The binder covered a stretch of β-sheet and its adjoining loops, where hydrophobic side chains lay among polar and charged ones. This surface belonged to the target, a lipid/polyisoprenoid-binding YceI-like domain-containing protein from Cytophagales.

Target sequence: MKIKWFILLLIAFNSSVVKGQTLYRTTEGHIVMVAEIYDEQVIAESHQLLIQLDYDTKEISGKLNLKSLDVGNGFLSEQISQLANDESIITFSGRIPVDDFISQPHSPISFNWPIKIITDERESQVVMNATLKHFNGGESIACLLSATGDLSTKEVGLASFIPGVSEVLKVQFTQVILRKNTL

Starting minibinder, 93 residues: QEEPRRYPVQPEDYDPRGNRGTALPFDENLQDNVDEFIGDVLDPSRLERENVDEKIESVEEYIEYVESLRDSPARREAVRRLERALEELRRRQ

In silico complex, binder last:
Amino acid sequence: MKIKWFILLLIAFNSSVVKGQTLYRTTEGHIVMVAEIYDEQVIAESHQLLIQLDYDTKEISGKLNLKSLDVGNGFLSEQISQLANDESIITFSGRIPVDDFISQPHSPISFNWPIKIITDERESQVVMNATLKHFNGGESIACLLSATGDLSTKEVGLASFIPGVSEVLKVQFTQVILRKNTL
Amino acid sequence: QEEPRRYPVQPEDYDPRGNRGTALPFDENLQDNVDEFIGDVLDPSRLERENVDEKIESVEEYIEYVESLRDSPARREAVRRLERALEELRRRQ
Repeated sequence: MKIKWFILLLIAFNSSVVKGQTLYRTTEGHIVMVAEIYDEQVIAESHQLLIQLDYDTKEISGKLNLKSLDVGNGFLSEQISQLANDESIITFSGRIPVDDFISQPHSPISFNWPIKIITDERESQVVMNATLKHFNGGESIACLLSATGDLSTKEVGLASFIPGVSEVLKVQFTQVILRKNTL
Repeated sequence: QEEPRRYPVQPEDYDPRGNRGTALPFDENLQDNVDEFIGDVLDPSRLERENVDEKIESVEEYIEYVESLRDSPARREAVRRLERALEELRRRQ
């Protein structure tokens, strides 16, 4: 089961050939994550968040390698360094829940975004607050995606490898540039 | 004496760092995105006479988007940088 999910998601991210011209992506998304460990705040950031938007299916999917996190906490840094490579990958996906949504340029839309989060053998669902802007014209910046939310560390599986972690993980990515993936 | 129910935090106001940084992540990314956009539209290797009008329209749309955001020093600087890029493109029409 988990091999099937990994294969499907890997194909979506590593393939440069997808259905037509409605695919938008980044490999350099900025994500900020905040939790407490033994009641001390810990901030982790990465500029290697992968996001892909398929306007035909309205699916947004993403991937974060926990080893790409820059953390200001030696305990957390050590815990992350001990993960096996396949244990360090968090993937997520969710459909944009707006029916009038089309693949044409549009003014900012805001929505409650239900996503599935997959960590190792675990799947959970959370709702994020998201905003998407799709620009008319050039190829350089096509979409901007922002999202914020509070995740359960137990439901996403972080509590099992980070002792003393708070129940809430605060997550944000803001104005992540998605570029049109053309051949 | 009850506190009013708080509305959901908009992405441009979310501060997961709790003021440990001097700038909000939204504002940092806004400025970085504007700089990247300007670099792309003014890139000499991709700027041609027949696409200048399309690039002008793209910059004008980006200005409109940024002007729709909550006022901030980052927003005002972003508009200034985009307006300078727009002037550069207009010289090439």

All structures and binding changes were computed predictions, not laboratory measurements.

The binder's N-terminal loop lay across target Val32, Val34 and Gln172, its first helix passed target Thr174 and Gln175, and its second covered target Phe135 and Ile141. Each mutant was built from and compared with the best design so far, called the reference.

The Glu3Leu, Asn29Glu, Glu61Asp mutant was predicted to bind far less tightly than the reference. Binder Asn29 had hydrogen-bonded to target His30 and Thr174, and binder Glu61 had formed a salt bridge with target Lys133, while position 3 had no lasting partner. The mutant could not be placed reliably, so the cause remained unclear.

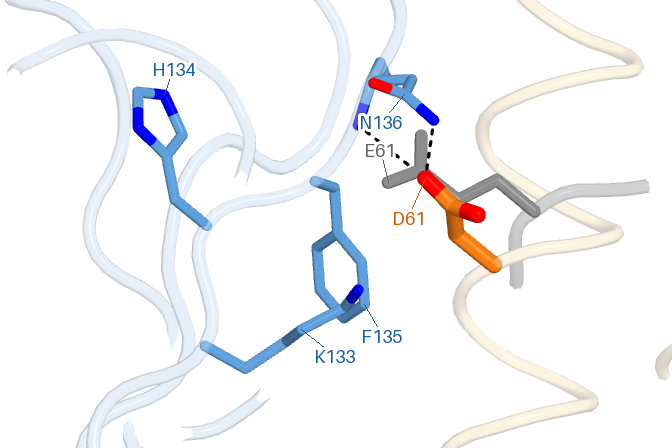
Glu61Asp near target Lys133, Phe135 and Asn136, with the old side chain gray, the new one orange and target residues blue. These views use one predicted model apiece and draw its polar contacts as dashes; only those that persist from model to model count as bonds in the text.

Against the reference, the Phe26Ile, Tyr62Leu, Tyr65Lys mutant lost heavily on predicted affinity. Binder Phe26 had rested on target Thr174 and Gln175, and both tyrosines on target Phe135. No dependable complex emerged, but removing these rings and putting a charge by a largely hydrophobic patch plausibly spoiled the packing.

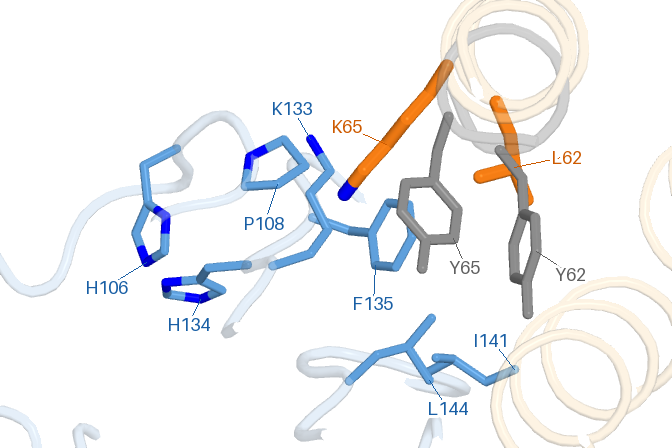
Tyr65Lys and Tyr62Leu, overlaid on the earlier design's pose, near target Pro108, Phe135, Ile141 and Leu144.

Asn29Arg, Glu50Gly and Lys55Arg together were predicted to make a much worse binder. Only binder Asn29 had engaged the target steadily, and the mutant's position was uncertain. Lost hydrogen bonds or added loop flexibility from glycine might have contributed.

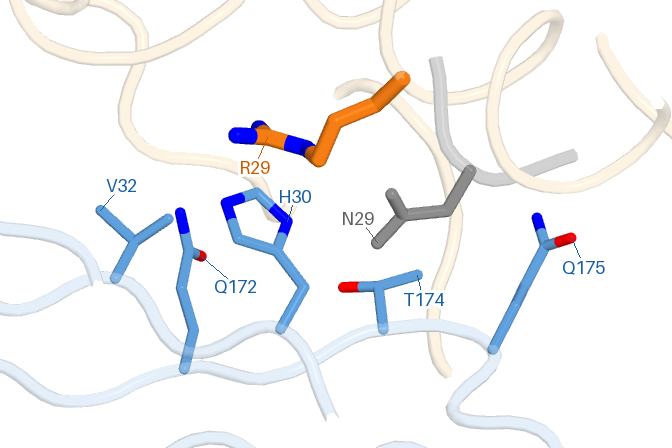
Asn29Arg near target His30, Thr174 and Gln175.

With Arg20Gly, Phe26Ile and Asp40Arg, the complex was expected to form far less readily. Binder Arg20 had reached target Gln41 and Ile43 with a side chain that glycine lacks. Binder Asp40 had paired with target Arg179, so reversing its charge may have caused repulsion, though there was no trustworthy structure to check.

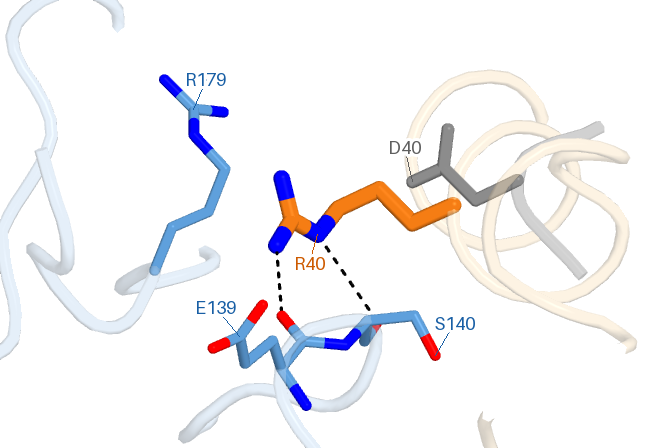
Asp40Arg near target Glu139, Ser140 and Arg179.

Carrying Pro16Ile, Pro25Tyr and Glu61Asp, the binder appeared to bind more tightly in the model and became the reference. Binder Ile16 lay against target Val34 and Lys170, while binder Tyr25 kept target Val32 and added His30 and Glu45. The binder's shorter Asp61 retained only its salt bridge to target Lys133. The binder also shifted, gaining backbone hydrogen bonds to target Ser110 and Thr131, so the benefit may have come from both wider coverage and repositioning.

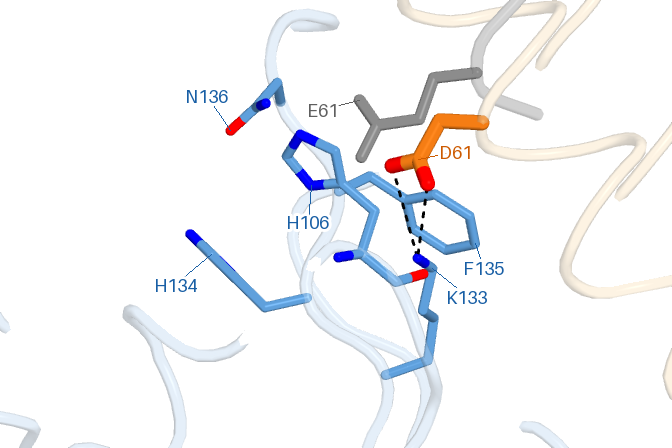
Glu61Asp near target His106, Lys133 and Phe135.

The Phe26His, Tyr62Val mutant was computed to bind much less tightly than the reference. Binder His26 lost the contact with target Gln175, although binder Val62 still touched target Phe135 and added Ile141. The binder moved and gave up its recently gained backbone hydrogen bonds, suggesting that the original rings helped to seat it.

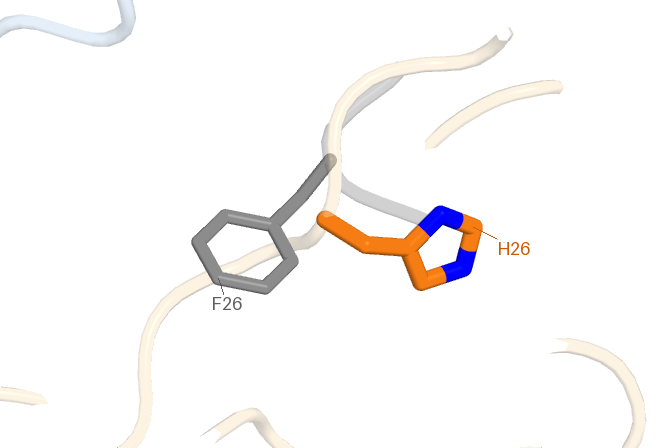
Phe26His, with the old binder overlaid on the new pose and no target residue close enough to draw.

The Arg5Tyr, Phe26Tyr, Arg46Glu mutant lost to the reference on predicted affinity. The binder's ring at position 26 moved from target Gln175 to Thr174, and position 5 remained marginal. Binder Arg46's salt bridge to target Glu139 disappeared, as expected when like charges replace opposite ones, and this may have contributed.

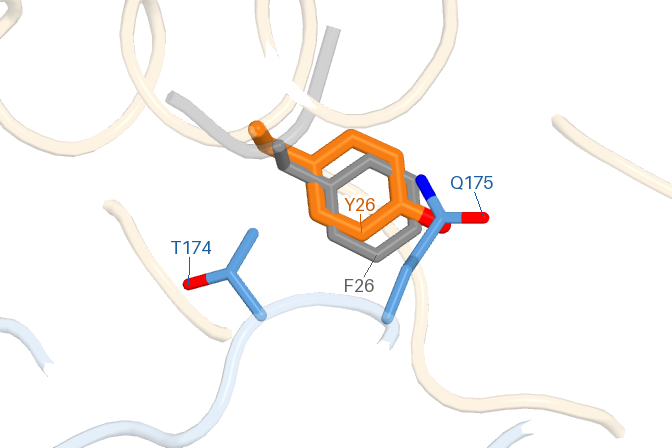
Phe26Tyr near target Thr174 and Gln175.

Phe37Leu with Glu57Ile gave a predicted better binder, and both were carried forward. Binder Leu37 still met target Ile141, so that contact needed no ring. Binder Ile57 settled against target Asn136, where glutamate had found no steady partner. Together with new packing by binder Glu36 and Tyr62, this suggested a closer fit of both helices.

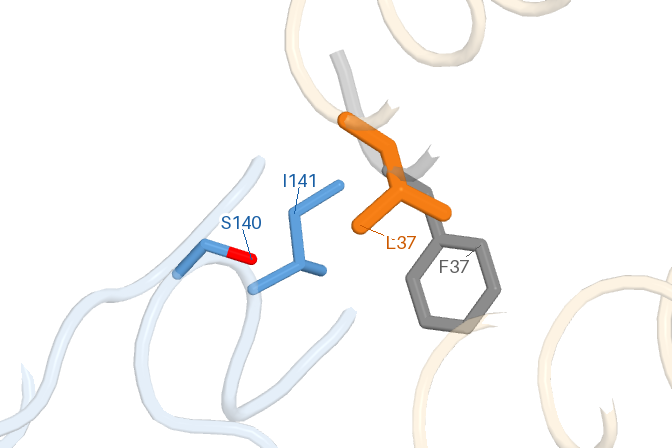
Phe37Leu near target Ser140 and Ile141.

After Pro11Asp, Asn29Glu and Val79Ile, the complex was predicted to form more readily, making this mutant the reference. Binder Glu29 kept a hydrogen bond to target His30 and traded those to target Thr174 for packing. The other changed residues made no steady contact, but the binder shifted and its Ile16 gained target Val32, Val171 and Gln172. Asn29Glu had also appeared in a losing mutant, a reminder that a group's outcome cannot be assigned to each member.

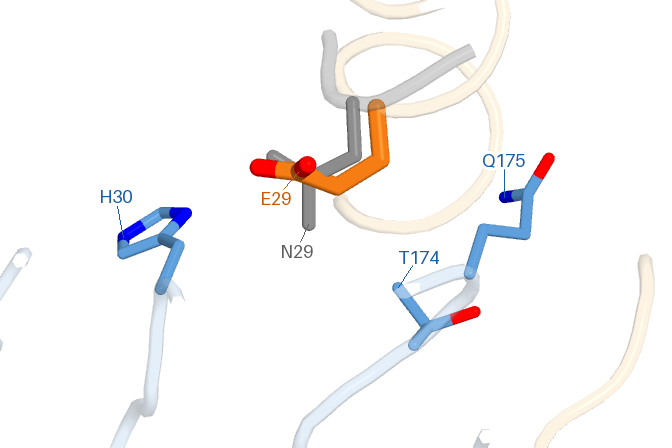
Asn29Glu near target His30, Thr174 and Gln175.

With Pro4Gly, Arg17Val and Glu36Phe, the modelled binder held the target less tightly. Binder Val17 and Phe36 still touched target Ile43 and Ile177, respectively, but the salt bridges to target Glu45 and Arg179 were gone, and binder Gly4 merely grazed the target. Hydrophobic contact apparently did not make up for the charge pairs, although the binder also moved.

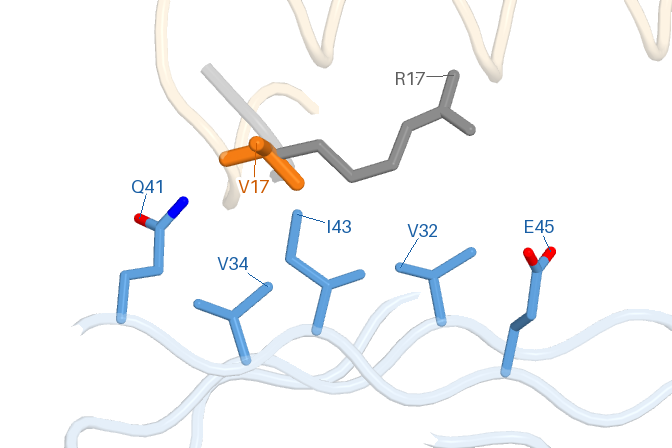
Arg17Val near target Val32, Ile43 and Glu45.

The Tyr14Phe, Tyr62Asn, Tyr65Leu mutant was predicted to form a far weaker complex than the reference. Binder Tyr14 had lain on target Thr148 and Gln172, and the other two tyrosines on target Phe135 and Leu144. The new arrangement was unresolved, but smaller side chains at binder positions 62 and 65 probably covered that patch poorly.

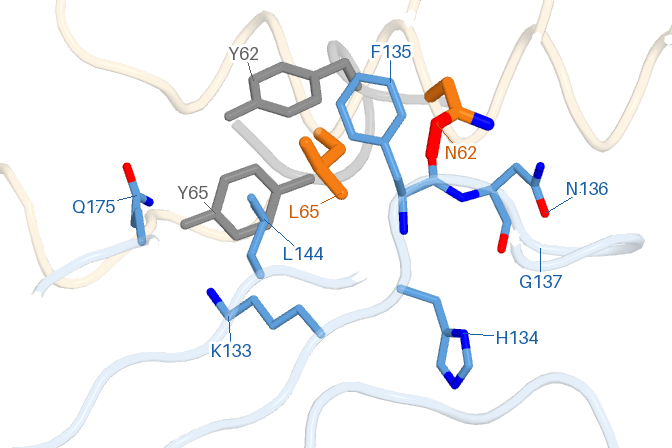
Tyr65Leu and Tyr62Asn near target Lys133, Phe135 and Leu144.

Against the reference, the Glu29Arg, Glu48Thr, Ser58Phe mutant won on predicted affinity and replaced it. Binder Ser58 had only brushed a target loop, whereas Phe58 lay against target Phe135, Gly137, Gly138 and Ile141. Glycines leave the backbone accessible to a flat ring, making this a plausible, though not isolated, source of the gain. Binder Arg29 kept the packing with target His30 and Thr174, binder Thr48 had no steady partner, and binder Asp11 gained a hydrogen bond to target Gln172.

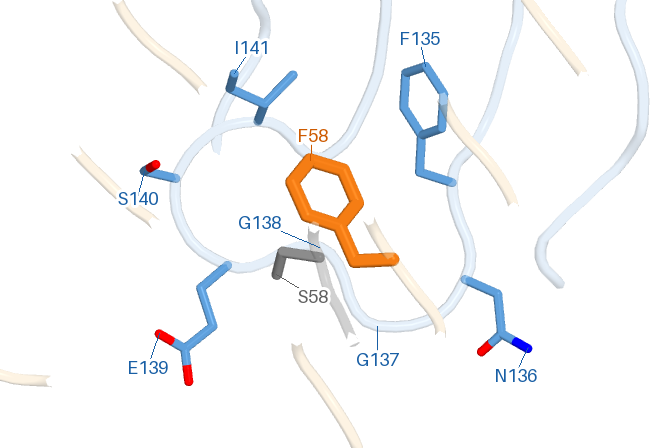
Ser58Phe near target Phe135, Gly137, Gly138 and Ile141.

Tyr14Trp, Glu36Asp and Phe58Ile yielded a much worse binder in the prediction. Binder Trp14 found additional neighbours but left target Thr148. Binder Asp36, apparently too short, lost target Ile177 and Arg179, and binder Ile58 only skimmed the loop that phenylalanine had covered. Preserving charge or hydrophobicity did not preserve reach and shape.

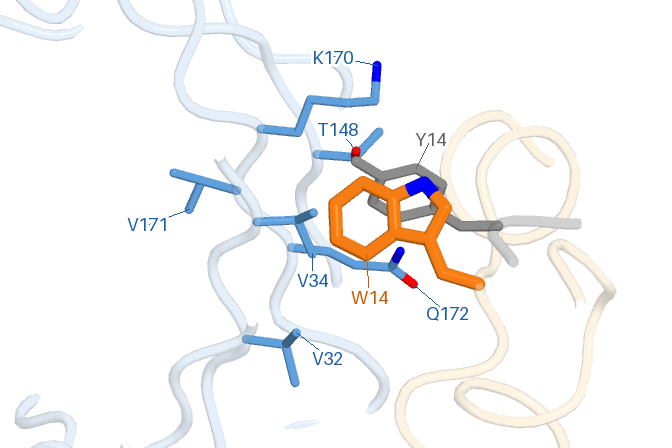
Tyr14Trp near target Val34, Thr148, Lys170 and Gln172, with the old binder overlaid on the new pose.

Following Gln10Ala, Phe26Leu and Tyr62Ile, the complex was expected to form much less readily. Binder Leu26 lost target Gln175, binder Ile62 kept target Phe135 but lost Leu144, and position 10 stayed peripheral. The binder shifted and its Asp11 lost its hydrogen bonds, again suggesting that the rings held distant contacts in register.

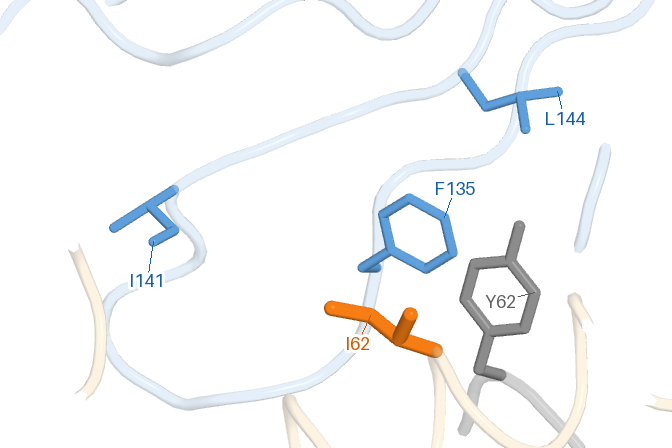
Tyr62Ile near target Phe135, Ile141 and Leu144.

With Ile16Val, Phe58Tyr and Asp61Thr, computed binding was far weaker, and the binder could not be placed with confidence. Valine offered less bulk for the patch around target Val34, tyrosine added a hydroxyl to a closely packed ring, and threonine lacked the charge to pair with target Lys133. Any of these could have mattered.

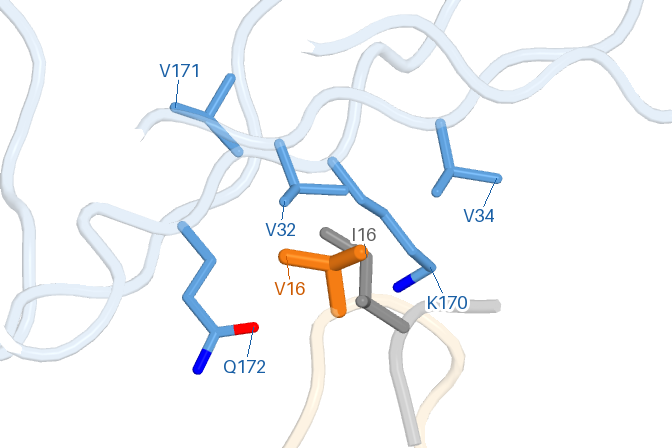
Ile16Val near target Val32, Val34 and Val171.

The Ile16Met, Leu37Ile, Asp61Phe mutant was predicted to bind far less tightly than the reference. It too removed the acid facing target Lys133, while reshaping the side chains that had met target Val34 and Ile141. Without a reliable structure, their effects could not be traced.

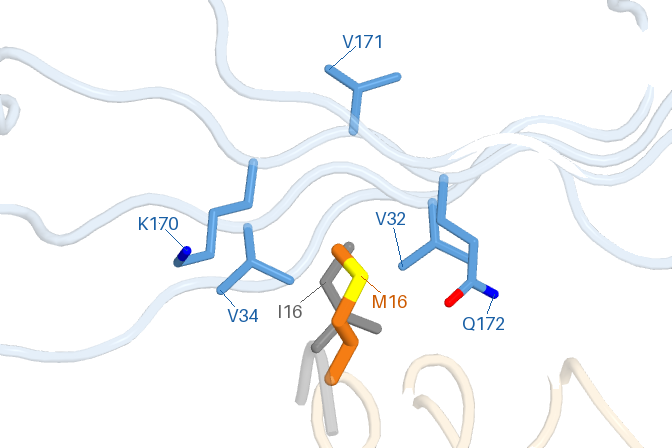
Ile16Met near target Val32, Val34 and Gln172.

The best design was the reference established by Glu29Arg, Glu48Thr and Ser58Phe, predicted to bind far better than the start. Overall it carried Pro11Asp, Pro16Ile, Pro25Tyr, Asn29Arg, Phe37Leu, Glu48Thr, Glu57Ile, Ser58Phe, Glu61Asp and Val79Ile.

Final sequence: QEEPRRYPVQDEDYDIRGNRGTALYFDERLQDNVDELIGDVLDPSRLTRENVDEKIIFVEDYIEYVESLRDSPARREAIRRLERALEELRRRQ

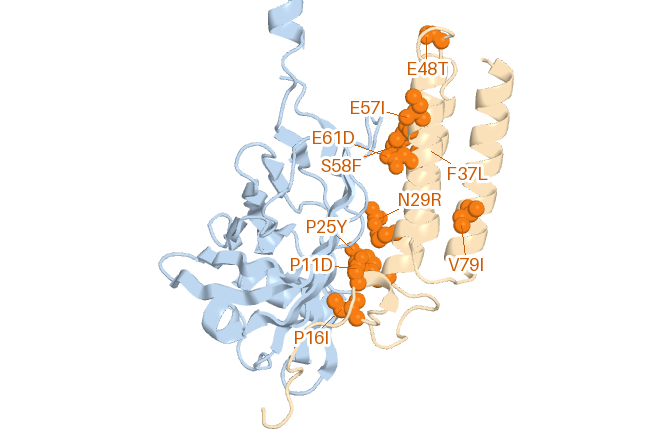
The whole final complex, with the target pale blue, the binder pale orange and side chains that differ from the start as orange spheres.

Because changes always came in groups, preferences at single positions were inferences. The predictions favored aromatic residues at binder positions 58, 62 and 65 around target Phe135, and phenylalanine at binder position 26 against target Gln175. Over the sheet they favored binder Tyr14, Ile16 and Tyr25 for packing, with Asp11 supplying hydrogen bonds. Binder Leu37 and Ile57 suited target Ile141 and Asn136, while binder position 29 accepted a long side chain of either charge.

They also favored an acid at binder position 61 for target Lys133, and glutamate's reach at binder position 36 for target Arg179. They disfavored removing or reversing charges that paired with the target and, most consistently, replacing the rings at binder positions 26, 62 and 65 with smaller or nonaromatic side chains.